Substitutions in a minibinder designed against phosphomannose isomerase

Target, phosphomannose isomerase from Raoultella terrigena: MPKAKAGGRSARACTSASFIETRRHWFSAPVTHHTHGGVNVLNLVEGAEAVVDSPSGAFAPFNVRYAETFIIPAAVGEYRISPSGQGIGQQLATIKAWVRG

Starting binder, 94 residues: EEEEEEEIEVNGNKVKVYVFKKTAEFRRIRKLFRKLSKKLEKDDLKSPSVIIVYPSKDGGKYKIYRFKYNNGGLDSEEEEVEEEEEEEEEEEED

Modelled complex:
């Protein structure tokens, strides 16, 4: 078996900098999101209303209206966003911000 | 003692939330919200409220908190959409 590779992983963080990424996501049907170990901050920037729920039952479903911000902690993992109320039949969009590191 | 009442800044206003002792995630929330708000301001869009999904102290379901923003400040409206924590039960009956 080869021994530990030279160099290890210490050089992976040569810039130790955490940077914030944002992404716009359009949807008109239920979509699944995942925190991937980092807190997610989102805003419903297009569409009248959506519902956010947890397939695993980690939290009770809650509605989000146009322009509202919602925050999903890292430990939640998988969550789902679906058109709701007056948002049904619309194309909605969120902007999600998270730390890429 | 794992339950603390903390303040975070939302749209320049302070909002009370319950946080666990994971200060790194709390700081990330502040940074992320600030970044997102800047993107929204370019289109003159301000969030009227912030919804926070928060870990329950007993490791059960997360609690949902909604904080509404108005022109005079941020009003707290704690909507625990589902709170199934057992009460401390201490009736004075019996």
């Amino acid at each position: 078996m080869p021994k530990a590779k030279a160099g290890g992983r210490s050089a992976r963080a040569c810039t130790s900098a955490s940077f914030i990424e944002t992404r716009r996501h359009w949807f008109s049907a239920p979509v699944t999101h995942h925190t991937h170990g980092g807190v997610n901050v989102l805003n419903l920037v297009e569409g009248a209303e959506a519902v956010v729920d947890s397939p695993s039952g980690a939290f009770a479903p809650f509605n989000v209206r146009y322009a509202e911000t919602f925050i999903i902690p890292a430990a939640v993992g998988e969550y789902r966003i679906s058109p709701s109320g007056q948002g049904i039949g619309q194309q909605l969009a969120t902007i999600k911000a998270w730390v890429r590191g | 003692e794992e339950e603390e009442e903390e303040e975070i800044e939302v749209n320049g206003n302070k909002v009370k939330v319950y946080v666990f002792k994971k200060t790194a995630e709390f700081r990330r929330i502040r940074k992320l919200f600030r970044k997102l708000s800047k993107k929204l301001e370019k289109d003159d869009l301000k969030s009227p409220s912030v919804i926070i999904v928060y870990p329950s102290k007993d490791g059960g379901k997360y609690k949902i908190y909604r904080f509404k923003y108005n022109n005079g400040g941020l009003d707290s409206e704690e909507e625990e959409v589902e709170e199934e924590e057992e009460e401390e039960e201490e009736e004075e009956e019996d």

The site comprised a hydrophobic sheet face of the target, including Ile20, Val39, Val41, Ile95 and Ala97, a strand edge at Thr69 to Ile71, and an adjoining patch around Phe59 and Phe62. The binder's first helix covered the face, its third strand paired with the edge, and its fourth strand and preceding loop met the patch. All structures and binding effects described here were computed, not measured. Every substitution was in the binder, and each variant was made from the working design, the best so far.

Compared with the starting design, the variant carrying Glu25 to Asp and Lys39 to Arg showed little change in predicted affinity. Both helix positions kept their charge. Asp25 still touched target Val39 but lacked the hydrogen bond to the backbone of target Ala74, while Arg39 left target Thr22 for Ile95, near the like charge of Arg24. Neither was retained.

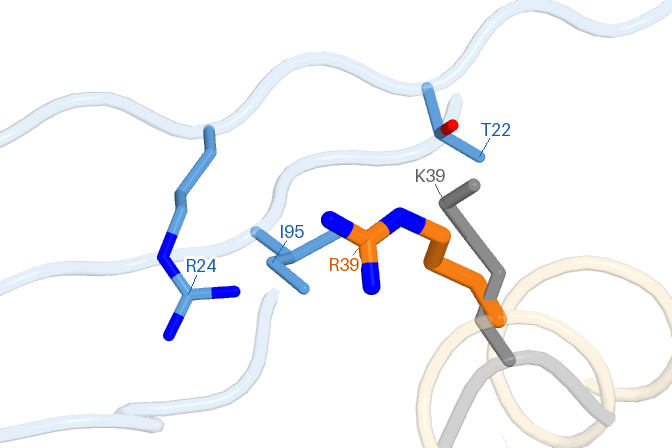
Lys39 to Arg near target Thr22, Arg24 and Ile95, with the old side chain gray, the new one orange and target residues blue. Each close-up shows one of several predicted models, with close polar atoms joined by dashes; the text counts only contacts that most of the models share.

The computed verdict on Phe33 to Pro with Ser47 to Gly was greatly reduced binding. Phe33 had rested on target Thr69, and loop residue Ser47 had hydrogen bonded to target Ala67 and Thr69. No reliable pose emerged. Proline may have disrupted the helix, and glycine may have loosened the loop.

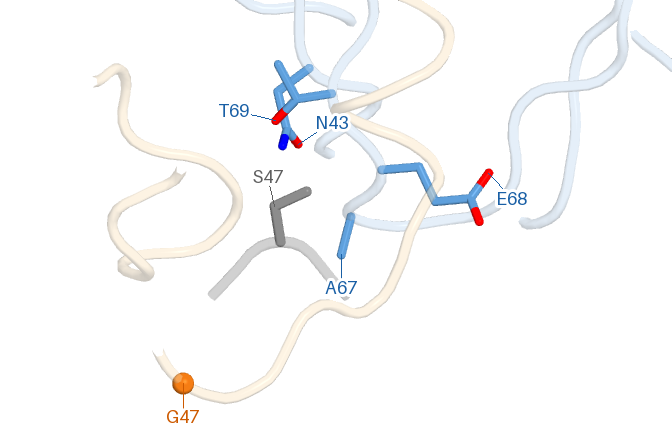
Ser47 to Gly, superimposed on the earlier pose, near target Asn43, Ala67 and Thr69.

Ser47 to Ile with Tyr62 to Leu was flagged for a predicted loss of affinity. Isoleucine lacked the hydrogen-bonding hydroxyl of Ser47, and leucine replaced a loop aromatic that had lain against target Ala58, Phe59, Pro73 and Val76. The pose was uncertain, and the two effects could not be separated.

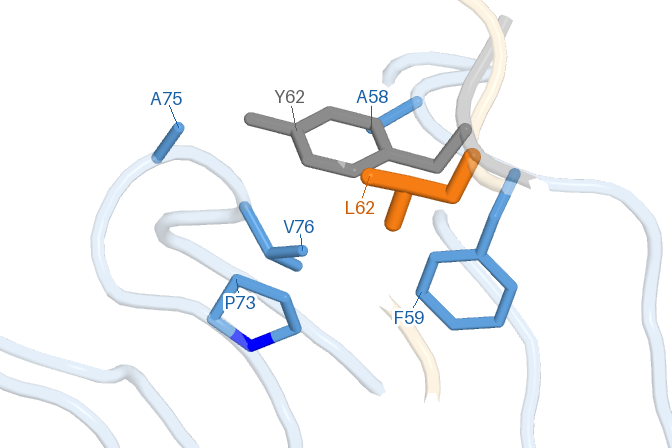
Tyr62 to Leu near target Ala58, Phe59, Pro73 and Val76.

The model suggested that Leu32 to Val with Ser47 to Ile left affinity higher than before. The smaller Val32 stayed on target Ile20, Val41 and Ala97 but lost Val39, Trp98 and Val99. Ile47 only grazed target Asn43, Ala67 and Thr69, without the serine's hydrogen bonds. The contacts did not explain the gain. This variant became the working design.

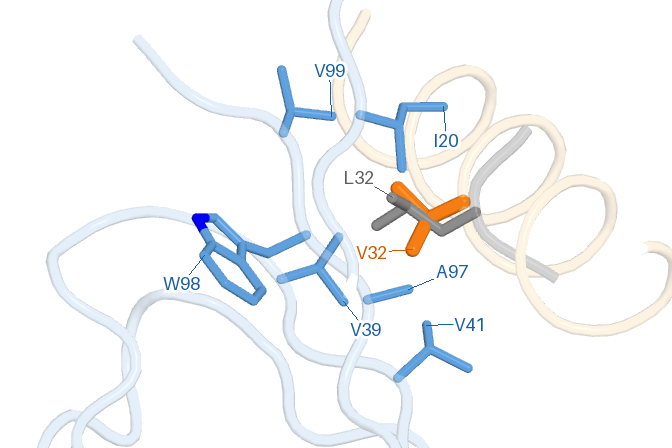
Leu32 to Val near target Ile20, Val41, Ala97 and Val99.

Prediction placed Pro48 to Arg with Ser49 to Ala above the working design. Pro48 had leaned on target Ala67 and Glu68, whereas Arg48 formed a backbone hydrogen bond with Ala67. Ala49 exchanged a hydrogen bond to target Glu68 for packing and stayed paired with Thr69. Because proline has no amide hydrogen, its replacement plausibly extended the strand pairing. Both substitutions were carried forward.

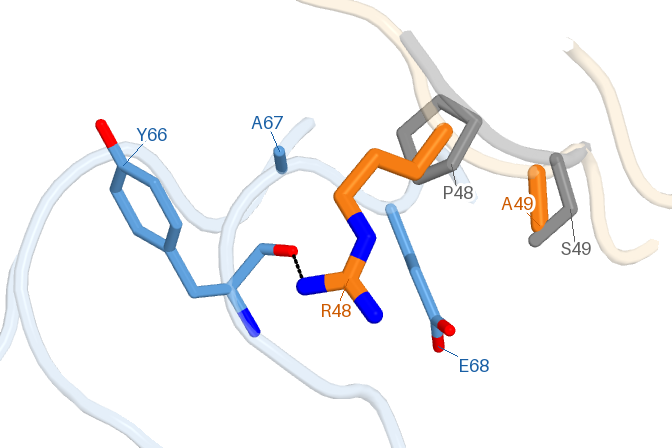
Pro48 to Arg and Ser49 to Ala near target Tyr66, Ala67 and Glu68.

Relative to the working design, the binder carrying Val32 to Leu and Lys39 to Glu showed about the same predicted affinity. Leu32 reached target Trp98 again, while Glu39 kept target Thr22 and lost Ile95. Unless the effects cancelled, either aliphatic residue suited position 32, hinting that Ile47 had contributed to the earlier gain. The working design stood.

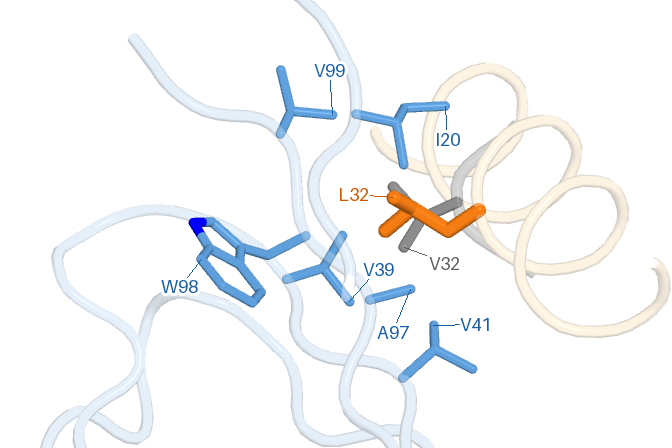
Val32 to Leu near target Ile20, Val41, Ala97 and Trp98.

For Lys61 to Gln with Glu78 to Val, the modelled verdict was essentially unchanged binding. Loop residue Lys61 had touched target Ala58; glutamine instead hydrogen bonded to the backbone of target Gly57 and met Phe59 and Ala60. Position 78 had no lasting target contact in either form. The new contacts brought no evident benefit, and neither change was kept.

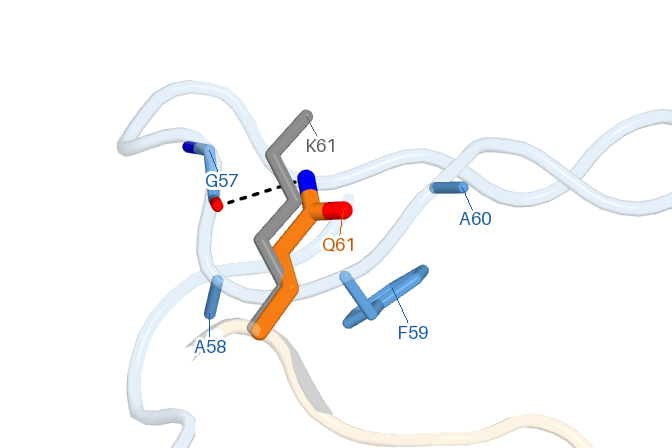
Lys61 to Gln near target Gly57, Ala58, Phe59 and Ala60.

Ile51 to Ala with Tyr62 to Leu was marked as a predicted loss of affinity. In the third strand, Ala51 preserved backbone pairing with target Thr69 and Ile71 but no longer reached Phe62. Leu62 gave up the tyrosine's contacts, including its backbone hydrogen bond with target Ala58, and merely brushed Ala60. Both probably left hydrophobic surface less well covered.

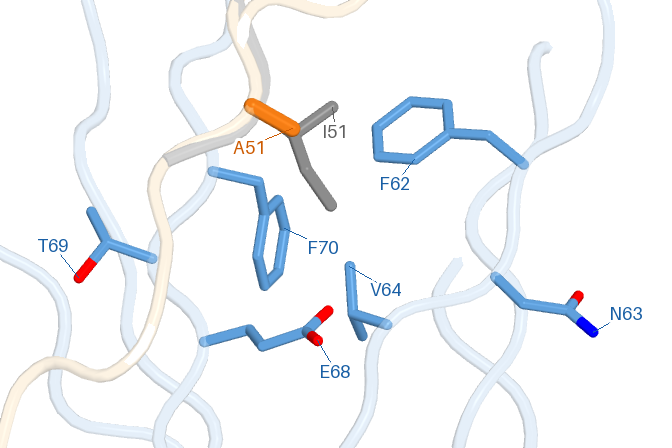
Ile51 to Ala near target Phe62, Thr69 and Phe70.

According to the model, Lys46 to Arg with Ile47 to Ala left affinity far lower than before. Arg46 lacked the backbone hydrogen bond that Lys46 had made to target Asn43, and Ala47, like isoleucine, hardly touched the target. These small differences did not account for so large a loss, although the loop may have needed more than a minimal side chain at 47 to hold its shape.

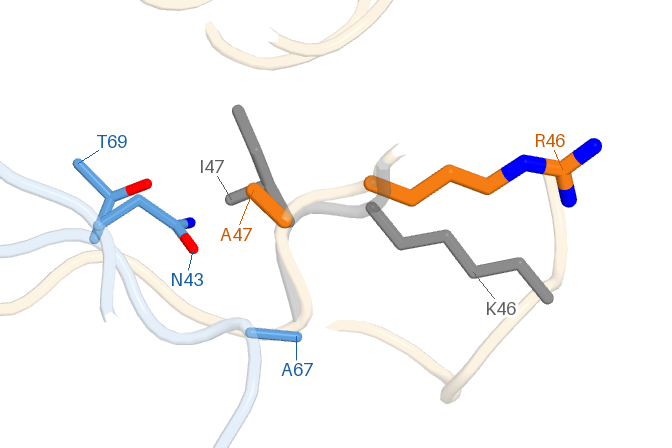
Lys46 to Arg and Ile47 to Ala near target Asn43, Ala67 and Thr69.

The calculation put Leu40 to Lys with Ile52 to Lys far below the working design. Helix residue Leu40 had contacted target Asn43, and strand residue Ile52 had lightly touched target Ile71. The variant had no dependable pose. Charges at these hydrophobic positions may have disturbed the interface or the binder's own core.

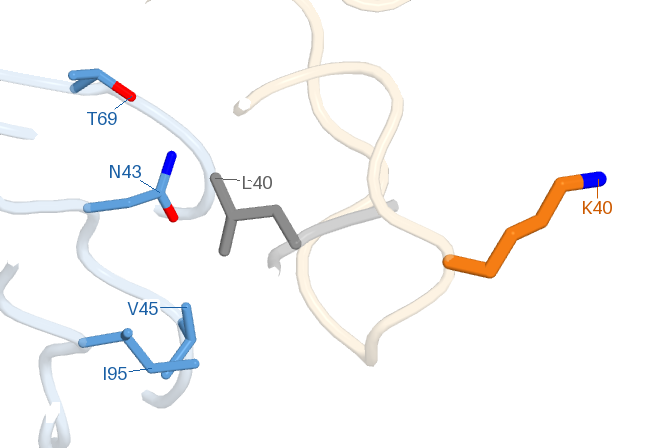
Leu40 to Lys, superimposed on the earlier pose, near target Asn43, Val45 and Thr69.

Against the working design, the binder with Leu36 to Val and Ile64 to Val showed a loss of predicted affinity. On the helix, Val36 kept target Val41 and Ala97 but lost Leu42 and Ile95. On the fourth strand, Val64 kept target Phe62 but lost Phe59. Each side chain was a carbon shorter, and the reduced reach probably weakened packing.

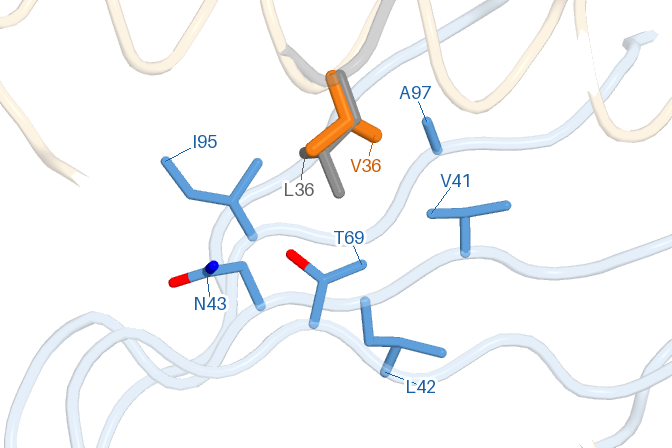
Leu36 to Val near target Val41, Leu42, Ile95 and Ala97.

The predicted verdict on Arg28 to Lys with Ile51 to Val was reduced binding. Helix position 28 only skimmed target Val39 in either form, and Val51 kept the same backbone pairing and the contacts with target Phe62 and Phe70. These contacts offered no explanation, but both variants that shortened Ile51 had fared worse, consistent with a need for its bulk.

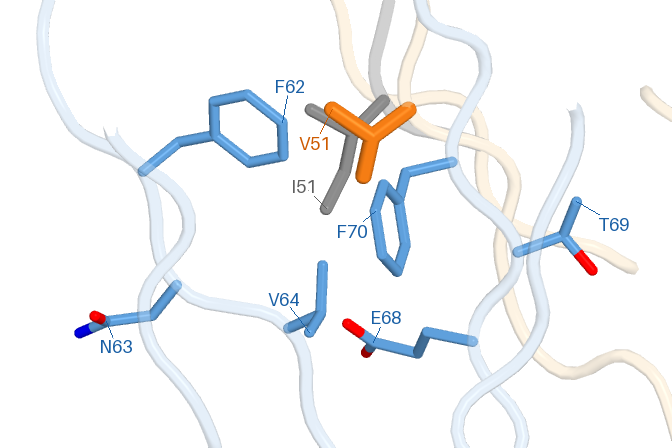
Ile51 to Val near target Phe62, Thr69 and Phe70.

Leu45 to Ile with Glu91 to Val was flagged for a predicted gain in affinity. Loop residue Ile45 kept the leucine's contact with target Val45 and added Ala67, while position 91, in the second helix, made no steady target contact before or after. Binder Phe33 also gained target Val41 and Ile71, and binder Asp43 formed a salt bridge with target Arg24. The branched isoleucine may have seated the helix better, though its effect was not isolated. Both substitutions entered the working design.

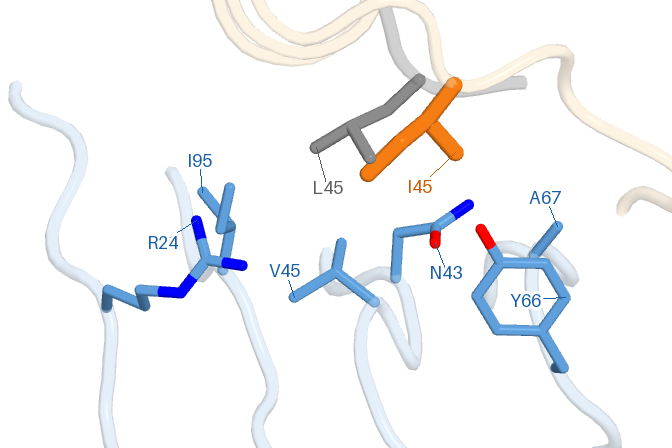
Leu45 to Ile near target Arg24, Val45 and Ala67.

The model indicated that Lys31 to Arg with Asp43 to Glu left affinity about where it was. Helix position 31 remained peripheral, just touching target Ile20 and now Ser18. Glu43 preserved the salt bridge with target Arg24, so either acid appeared to serve. Neither substitution was adopted.

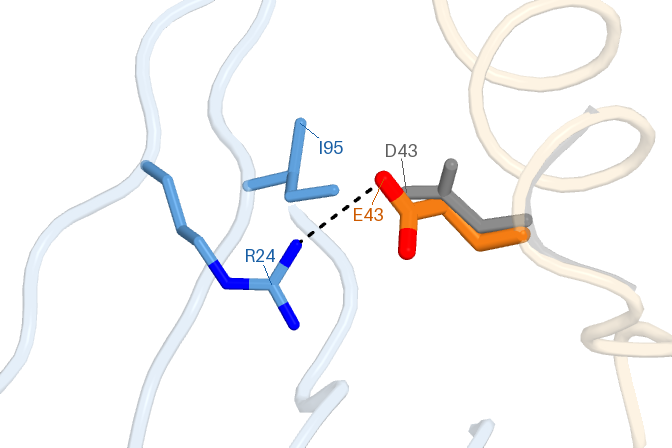
Asp43 to Glu near target Arg24 and Ile95.

Prediction placed Val50 to Ile with Asn71 to Glu roughly level with the working design, which was retained. Strand position 50 made only glancing contact with target Thr69 and Ile71 in both forms, and binder loop position 71 had no consistent contact. Binder Phe20 gained target Ile71 as binder Phe33 lost it, perhaps an even trade.

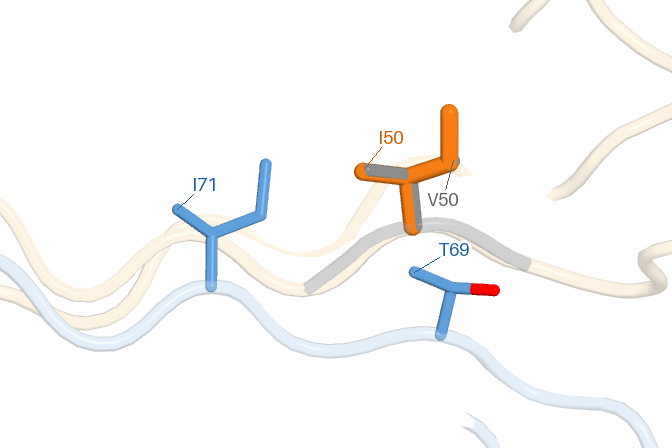
Val50 to Ile near target Thr69 and Ile71.

Compared with the working design, the binder carrying Glu25 to Leu and Lys31 to Arg showed lower predicted affinity. Leu25 lost the glutamate's faint contact with target Pro73 and Ala74, while Arg31 settled against target Ile20. Since Arg31 had been tolerated before, leucine was the likelier cause, possibly because this position near the start of the helix preferred an acid.

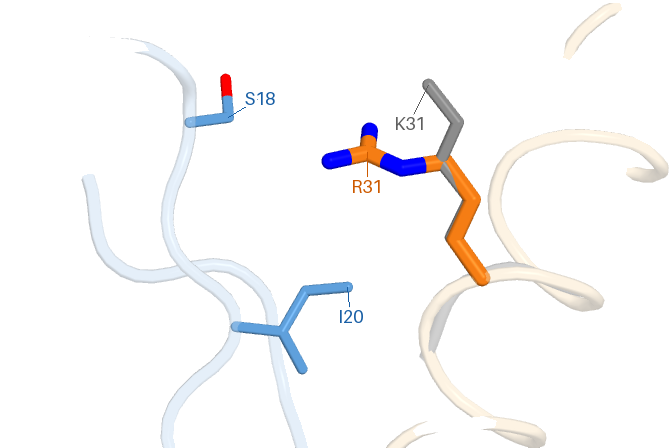
Lys31 to Arg near target Ser18 and Ile20.

The computed verdict on Lys61 to Gln with Tyr62 to Leu was sharply reduced binding. The pose shifted, and Gln61 only brushed target Ala58 and Ala60. Leu62 kept the backbone hydrogen bond with target Ala58 and met Phe59, but lost Pro73 and Val76. Gln61 had earlier been tolerated, which implicated the missing ring.

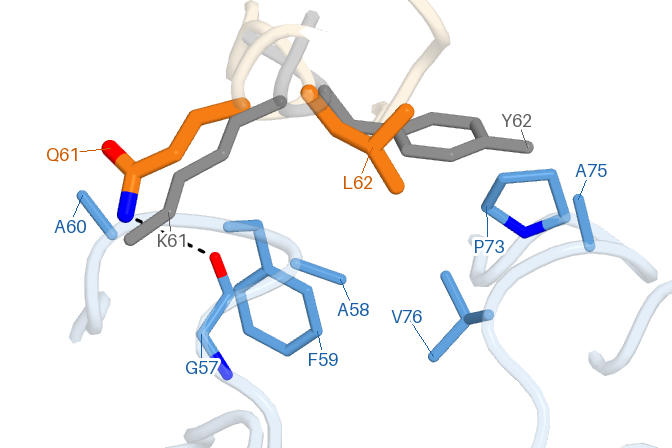
Lys61 to Gln and Tyr62 to Leu near target Ala58, Phe59, Pro73 and Val76.

Lys31 to Arg with Tyr62 to Leu was marked as a large predicted loss of affinity. Arg31 again lay against target Ile20, while Leu62 retained only its backbone hydrogen bond with target Ala58. Every variant containing Leu62 had fared worse, whatever its partner, suggesting that the tyrosine ring was needed to span target Ala58, Pro73 and Val76.

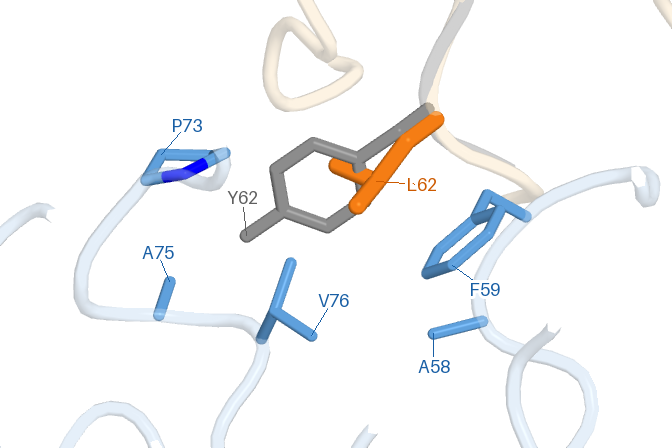
Tyr62 to Leu near target Ala58, Pro73 and Val76.

The model suggested that Val32 to Tyr with Arg66 to Met left affinity much lower than before. Val32 had nestled among target Ile20, Val39, Val41 and Ala97. Arg66, on the fourth strand, had made a salt bridge with target Glu68 and a hydrogen bond to the Asn63 backbone, despite the nearby positive Arg65. No trustworthy pose was obtained. Tyrosine may have been too large, and methionine could supply neither polar interaction.

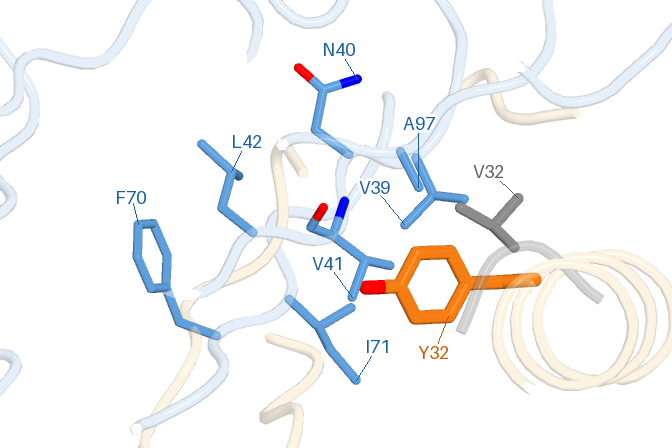
Val32 to Tyr, superimposed on the earlier pose, near target Val39, Val41 and Ala97.

The best design combined Leu32 to Val, Leu45 to Ile, Ser47 to Ile, Pro48 to Arg, Ser49 to Ala and Glu91 to Val. It had a confidently modelled interface and far better predicted binding than the start.

Final binder: EEEEEEEIEVNGNKVKVYVFKKTAEFRRIRKVFRKLSKKLEKDDIKIRAVIIVYPSKDGGKYKIYRFKYNNGGLDSEEEEVEEEEEEEEEVEED

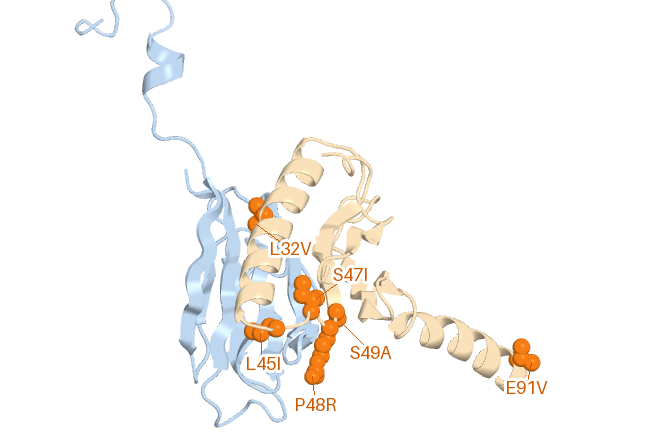
The final complex, with the target pale blue, the binder pale orange and side chains differing from the start as orange spheres.

Overall, the predictions favored backbone pairing from binder positions 48, 49, 51 and 53 along target Ala67 to Ile71, flanked by hydrophobic packing. On the sheet face they favored valine or leucine at binder position 32, with Phe33, Leu36 and Leu40, followed by isoleucines at loop positions 45 and 47. Around the target's phenylalanines and Pro73 they favored binder Ile51, Val53, Ile64 and, most clearly, the ring of Tyr62. An acid at binder position 43 complemented target Arg24, and binder Arg66 complemented target Glu68.

Because substitutions came in pairs, individual preferences remained inferences. Within that limit, the predictions argued against leucine at binder positions 25 and 62, shorter side chains at 36, 51 and 64, glycine or alanine at 47, proline at 33 or 48, lysine at 40 and 52, and a bulky aromatic at 32.